# Editing a nanobody against a plant DM2 domain protein

The target was a DM2 domain-containing protein from flowering plants (Mesangiospermae), possibly just one domain of it.

Target sequence: MLPQRVKRAITENPKKLANLIDLANLPSTLREFVGQSQISRLGCFMRVWSYIKANNLQDPNNKNVVICDDKLRSILLGKPRVELAELPALIKLHFPKERK

Starting nanobody: QVQLQESGGGLVQAGGSLRLSCTTSGFDPDDYMLSWFRQAPGEEREFVGAIVWVGGYADYADSVKGRFTISRDNAKNTFYLQMNSLKTEDTAVYYCAATSRDDPVSVDSYDYWGQGTQVTVSS

This is the structural model for those sequences.
Amino acid sequence: MLPQRVKRAITENPKKLANLIDLANLPSTLREFVGQSQISRLGCFMRVWSYIKANNLQDPNNKNVVICDDKLRSILLGKPRVELAELPALIKLHFPKERK
Amino acid sequence: QVQLQESGGGLVQAGGSLRLSCTTSGFDPDDYMLSWFRQAPGEEREFVGAIVWVGGYADYADSVKGRFTISRDNAKNTFYLQMNSLKTEDTAVYYCAATSRDDPVSVDSYDYWGQGTQVTVSS
């Protein structure tokens, strides 16, 4: 099912939908984390980053490292720690392979 | 005070290249997704691409993928839109924008906007 904002874009301007970033249906674990059935890859990364900030999950001695709580481990291959640079690739695993 | 300022617009022939800059101040870019939008006459502003600052992850509208690239320079608080293989359809006013929300494509999600820079692609 399409998110409300995408449905409104289709109704108001069909050309605008053709320029939207790809939306993907989420697997159950990521869907539970995000609270939505669809989100863009950029939006998902922002949501994960917002969670990290709100819960103070960065290593205080190394801001480039995230110390994963149980929720993050459930969507990041069970890893107890990840680097910020790894996050895009780990999140991408939940999405369909990009078209060439 | 939050400020976004575009520069680098101009006239370029189809097939050419142009690099836009957006200088930011007044906020911590680590908290934001920074985006480029464009608006042709008589059209709504449309999403071009965005970068999540903290991870450097960028993505783009289908109409520009493979031709446009977003990058950032932390030392200068500046991010860029490199436009290659320009087409006349790319003619528009280009805006940079910033949001702390998670919807990259909706104009309504963006709290801060630049004033715009004109890009004109001639055939």

The site was mostly helical. Its hydrophobic residues included Leu42, Phe45, Met46, Trp49, Leu84 and Pro88, and its positive charges included Arg41, Arg47 and Lys53. The nanobody met it with all three binding loops (CDR1, CDR2 and CDR3) and part of its framework. Numbering runs sequentially along each chain, not by an antibody scheme.

All structures and changes in binding here were computed, not measured. Each round started from the best design so far, and only predicted improvements were carried forward.

## Round 1: Ala58→Trp and Asp103→Ala

As far as binding the target goes, Ala58→Trp with Asp103→Ala was predicted to be highly detrimental. Ala58 in CDR2 had only grazed target Leu42, and Asp103 in CDR3 had no stable contact. The variant could not be placed reliably on the target. Tryptophan may have been too bulky, but neither edit was tested alone.

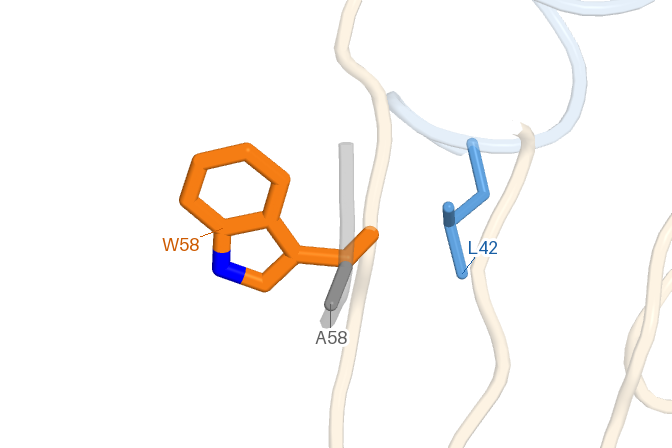
Ala58→Trp beside target Leu42, with the variant overlaid on the earlier pose, the old side chain gray, the new one orange and the target blue. Only one of the repeated predictions is pictured each time, with dashes for its possible hydrogen bonds; only those that persist from model to model count as bonds in the text.

## Round 2: Gly55→Glu and Tyr57→Glu

With Gly55→Glu and Tyr57→Glu made in CDR2, predicted binding was essentially untouched. Glu55 lay against target Phe45, Leu84 and Pro88, where glycine had only brushed Phe45. Glu57 lost the tyrosine's contact with target Phe45 but formed a salt bridge to Arg41, as did the binder's Asp59. The new charge pairing may have offset the lost aromatic packing.

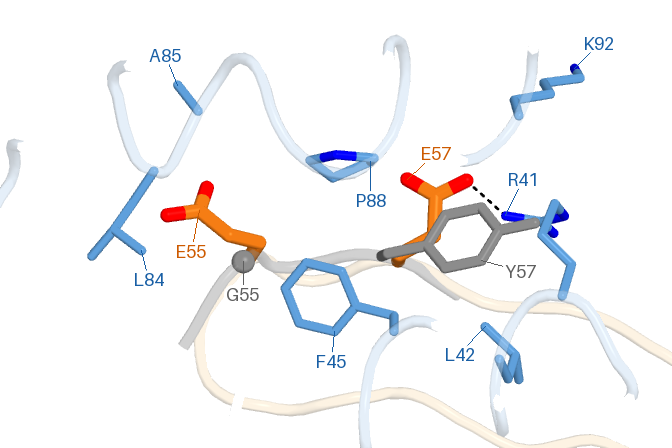
Gly55→Glu and Tyr57→Glu among target Arg41, Leu42, Phe45, Leu84 and Pro88.

## Round 3: Asp31→Ile and Ala58→Leu

Asp31→Ile with Ala58→Leu yielded a binder expected to grip the target far less firmly than the best design so far. No dependable pose emerged. Isoleucine could not keep the salt bridge from Asp31 in CDR1 to target Lys53, and binder position 58 had again been enlarged. Either could have been responsible.

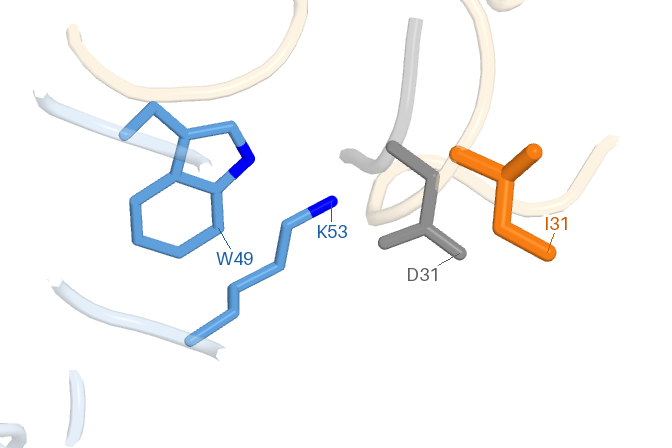
Asp31→Ile with target Trp49 and Lys53.

## Round 4: Asp108→Gly

Consider Asp108→Gly, which left predicted binding about where it was. This CDR3 aspartate had only skimmed target Arg5, and glycine made no lasting contact, suggesting that the charge contributed little. The starting design stayed in place.

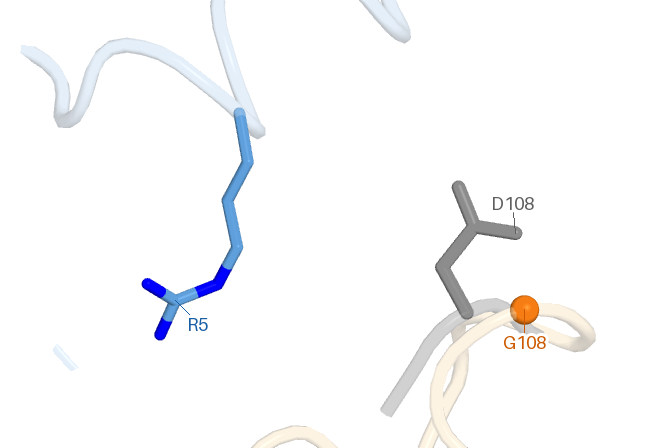
Asp108→Gly near target Arg5.

## Round 5: Met33→Ala and Asp108→Gly

For binding the target, Met33→Ala with Asp108→Gly was predicted to be beneficial. Met33 in CDR1 had rested on target Leu42 and Met46, whereas alanine touched only Met46. The pose shifted, bringing the binder's Phe47 and Ala50 against target Leu42.

Gly108 still had no stable contact and had been neutral alone, so Ala33 probably deserved the credit. A shorter side chain may have let its neighbors settle against the helix. Both edits were carried forward.

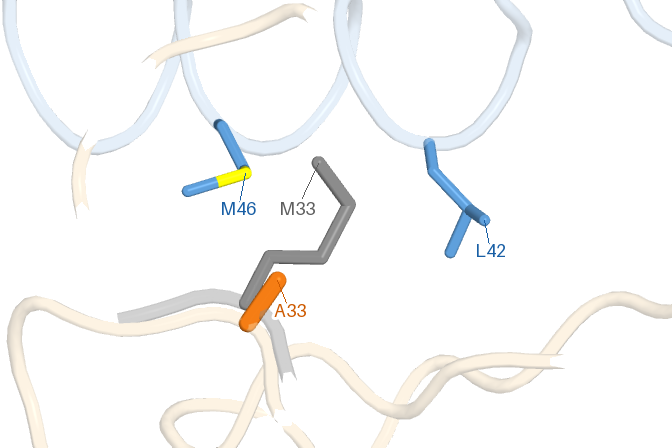
Met33→Ala with target Leu42 and Met46.

## Round 6: Ser106→Tyr

When Ser106→Tyr was made, modelled binding hardly changed. The CDR3 serine had grazed target Lys16, while tyrosine leaned on target Leu17. The nanobody moved, its Asp103 gaining hydrogen bonding to target Ser40 as its Phe47 and Val105 left target Asn19. Gains and losses apparently balanced, and the edit was not kept.

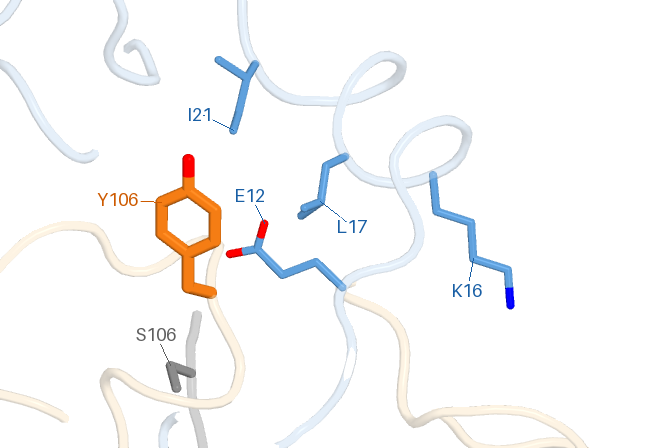
Ser106→Tyr near target Lys16, Leu17 and Ile21.

## Round 7: Val54→Leu and Gly55→Val

Val54→Leu with Gly55→Val yielded a binder predicted to grip more firmly than the best design so far. Leu54 kept valine's contacts with target Trp49 and Leu84. Val55 packed against target Phe45, Leu84 and Pro88, which glycine had scarcely reached.

Fuller coverage of this hydrophobic patch by CDR2 plausibly outweighed the departure of the binder's Phe47 and Ala50 from target Leu42. Both edits were carried forward, their separate contributions unknown.

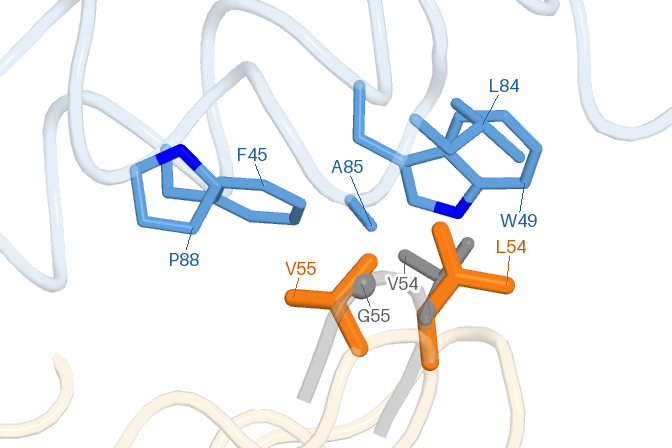
Val54→Leu and Gly55→Val with target Phe45, Trp49, Leu84 and Pro88.

## Round 8: Ala33→Leu and Thr99→Val

Consider Ala33→Leu with Thr99→Val, which sharply worsened predicted binding. Leu33 touched target Leu42 in place of Met46, and Val99 in CDR3 lost threonine's faint contact with target Met46. The binder's Asp31 also stopped packing against target Lys53. Renewed bulk at position 33 may have hurt, but so may the loss of threonine's hydroxyl.

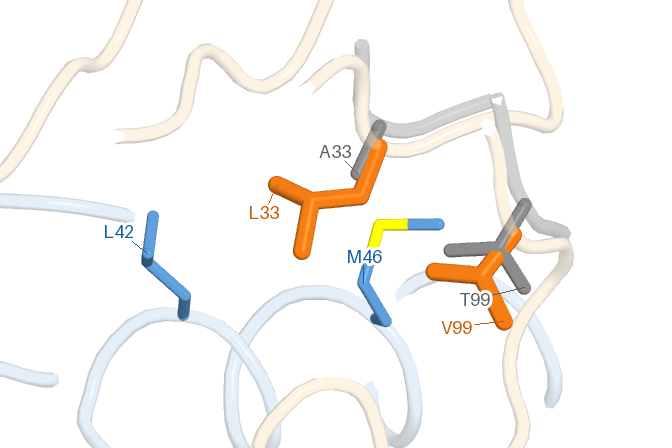
Ala33→Leu and Thr99→Val with target Leu42 and Met46.

## Round 9: Asp31→Val and Asp102→Glu

In terms of predicted binding, Asp31→Val with Asp102→Glu was strongly detrimental. Valine gave up aspartate's salt bridge to target Lys53 and its hydrogen bond to target Trp49. In CDR3, Glu102 kept the salt bridge to target Arg47 and reached target Ser50, but left Met46. Salt bridges to target Arg41 and Glu98 also disappeared. Losing the charge at binder position 31 was a plausible cause, though not an isolated one.

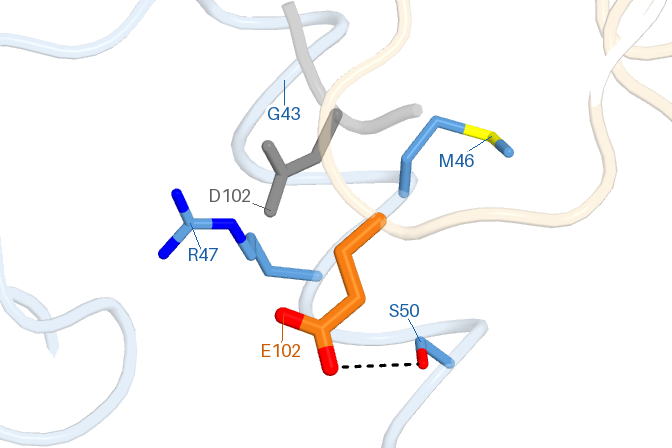
Asp102→Glu with target Met46, Arg47 and Ser50.

## Round 10: Val52→Gly and Asp102→Gly

With Val52→Gly and Asp102→Gly in place, binding was expected to be badly compromised. Val52 in CDR2 had sat on target Phe45 and Met46, while Asp102 had touched target Met46 and paired with Arg47. No convincing pose was found. Glycine removes side-chain contacts and loosens loops, which could have mattered at either position.

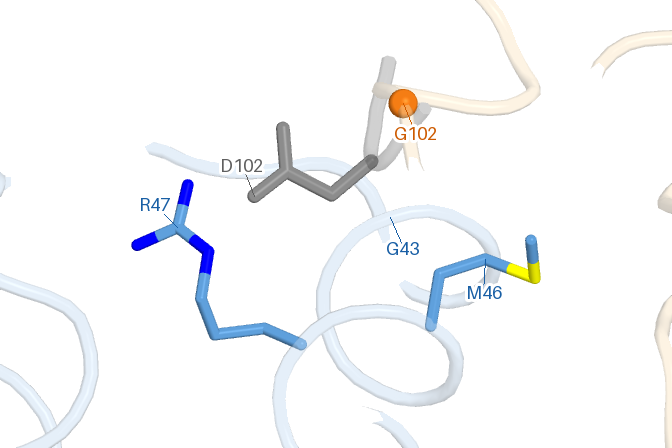
Asp102→Gly overlaid on the earlier pose, with target Gly43, Met46 and Arg47.

## Round 11: Asp30→Asn

Asp30→Asn gave a binder computed to hold the target more firmly than the best design so far. The CDR1 aspartate had been making only glancing contact with target Trp49, and with asparagine a backbone hydrogen bond formed there. The starting design had made such a bond with aspartate, so the effect was probably indirect, perhaps through loop positioning.

The binder's Phe47 and Ala50 returned to target Leu42, its Tyr57 moved from target Pro88 to Lys92, and its Val55 left target Phe45 and Leu84. The edit was carried forward.

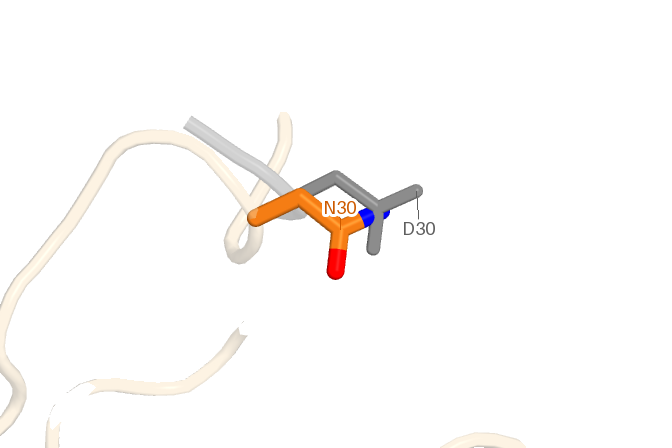
Asp30→Asn, with no target residue near enough to be drawn.

## Round 12: Ala50→Thr

Take Ala50→Thr, which greatly weakened modelled binding. Threonine still touched target Leu42, but the pose shifted. The binder's Phe47, Val52 and Tyr57 came away from target Leu42, Met46 and Arg41, respectively. This spot seemed too tight for a branched, polar side chain.

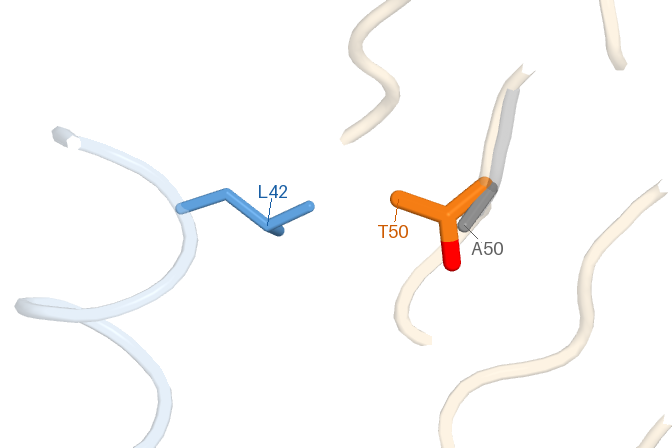
Ala50→Thr beside target Leu42, with the old binder overlaid on the new pose.

## Round 13: Thr99→Arg

As for binding the target, Thr99→Arg was predicted to be very harmful. Threonine had brushed target Met46, and arginine found no steady partner. In a shifted pose, the binder's Phe47 and Ala50 left target Leu42, its Tyr57 swung from target Lys92 to Pro88, and its Val55 regained target Phe45 and Leu84. A long, positive side chain may have fitted poorly at the base of CDR3, although the contacts did not show why.

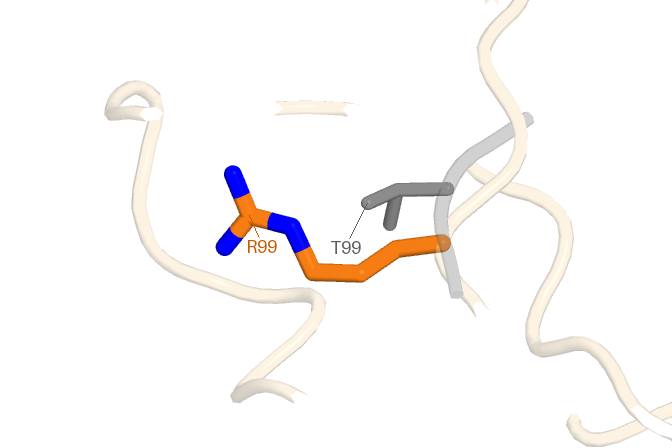
Thr99→Arg, with no target residue within drawing range.

## Round 14: Ala33→Trp

Once Ala33→Trp was made, predicted binding was severely compromised. Alanine had fitted against target Met46, whereas the tryptophan variant had no reliable pose. Together with the methionine and leucine results, this suggested that space here was limited.

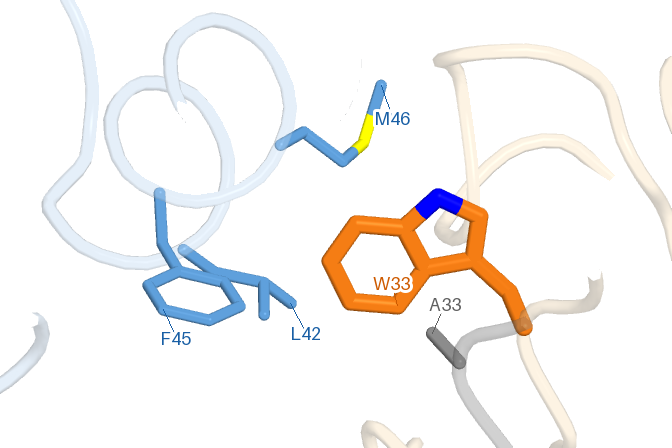
Ala33→Trp with target Leu42, Phe45 and Met46.

## Round 15: Val105→His and Ser106→Gln

Val105→His with Ser106→Gln produced a binder expected to grip much less firmly than the best design so far. Val105 in CDR3 had nestled against target Asn19 and Ser40, but histidine only skimmed Ser40 and Leu42. Binder position 106 had no stable contact before or after. The lost valine packing was therefore the likelier cause, though unproven. The contact changes around target Leu42 and Lys92 from round 13 also recurred.

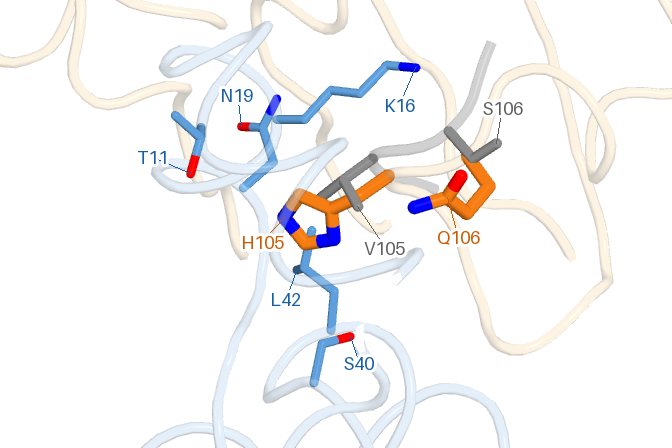
Val105→His and Ser106→Gln near target Lys16, Asn19, Ser40 and Leu42.

## Round 16: Asp59→Asn

Consider Asp59→Asn, which made computed binding far worse. This CDR2 residue still touched target Leu42 but lost its salt bridge to target Arg41, and nearby packing rearranged as in round 13. Asparagine is nearly the same shape as aspartate but neutral, so the charge was probably what mattered.

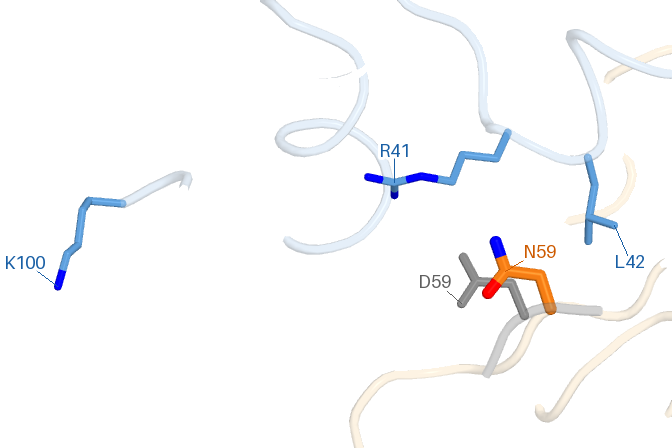
Asp59→Asn with target Arg41, Leu42 and Lys100.

## Round 17: Asp59→Gln and Val105→Lys

As far as predicted binding went, Asp59→Gln with Val105→Lys was highly detrimental. Gln59 lay against target Arg41 and Leu42 and hydrogen-bonded to the latter's backbone, but made no salt bridge. Lys105 kept target Ser40 and lost Asn19. The result fitted a need for negative charge at binder position 59, although lysine may have added to the damage.

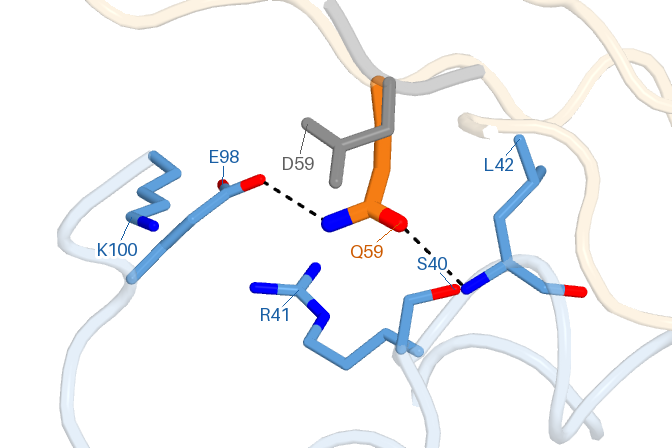
Asp59→Gln with target Ser40, Arg41 and Leu42.

## Round 18: Tyr57→Lys and Thr99→Gln

With Tyr57→Lys and Thr99→Gln introduced, binding was predicted to be heavily compromised. Tyr57 had spanned target Arg41, Leu42, Phase45 and Lys92, while Thr99 had hardly reached target Met46. The variant could not be positioned with confidence. The target's positive charges may have repelled lysine, but the other variants lacking Thr99 had also fared badly.

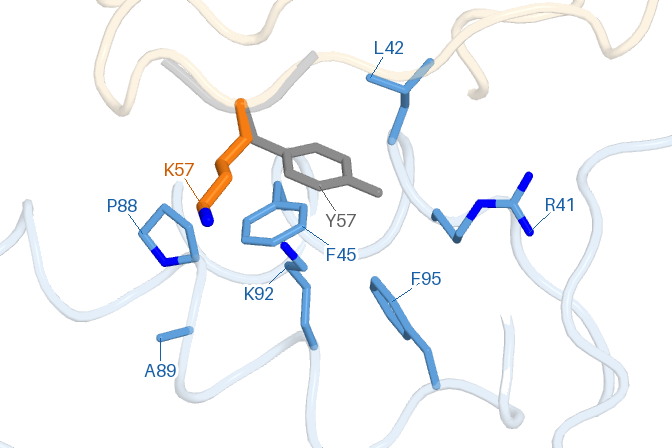
Tyr57→Lys overlaid on the earlier pose, with target Arg41, Leu42, Phe45 and Lys92.

## The final design

The best design overall came from round 11: QVQLQESGGGLVQAGGSLRLSCTTSGFDPNDYALSWFRQAPGEEREFVGAIVWLVGYADYADSVKGRFTISRDNAKNTFYLQMNSLKTEDTAVYYCAATSRDDPVSVGSYDYWGQGTQVTVSS

It carried Asp30→Asn, Met33→Ala, Val54→Leu, Gly55→Val and Asp108→Gly. It was predicted to bind far better than the starting nanobody, with moderate confidence in the modelled interface.

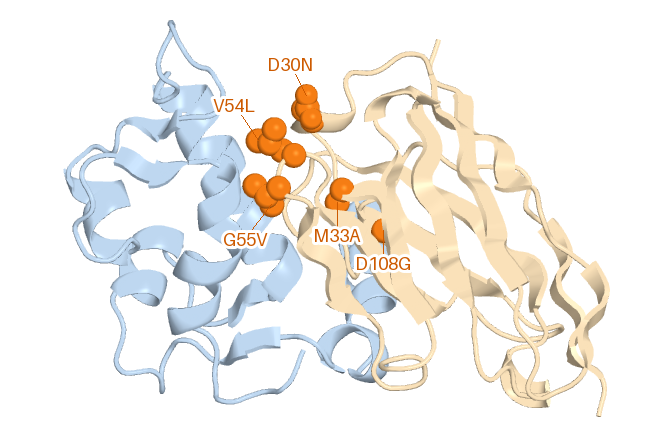
The final complex, with the target pale blue, the binder pale orange and the side chains that differ from the start as orange spheres.

## What this target wants

The predictions favored a hydrophobic center with small side chains where space seemed tight: binder Ala33 against target Met46, and binder Ala50, alongside Phe47, against target Leu42. The binder's Val52 covered target Phe45 and Met46. Larger nonpolar residues were favored as a pair at binder positions 54 and 55, facing target Trp49, Leu84, Leu87 and Pro88.

Around that center, they favored acids opposite the target's positive charges, with binder Asp31, Asp59 and Asp102 meeting target Lys53, Arg41 and Arg47, respectively. The evidence was cleanest for Asp59, the only one edited alone. Acids without a firm partner were dispensable: asparagine was preferred at binder position 30, and glycine was tolerated at 108.

On the binder, the predictions argued against enlarging Ala33 or Ala50, neutralizing Asp59 or replacing Thr99, despite its faint contact. Paired edits also cautioned, less conclusively, against bulk at 58, a nonpolar residue at 31, glycine at 52 or 102, lysine in place of Tyr57, and histidine or lysine in place of Val105.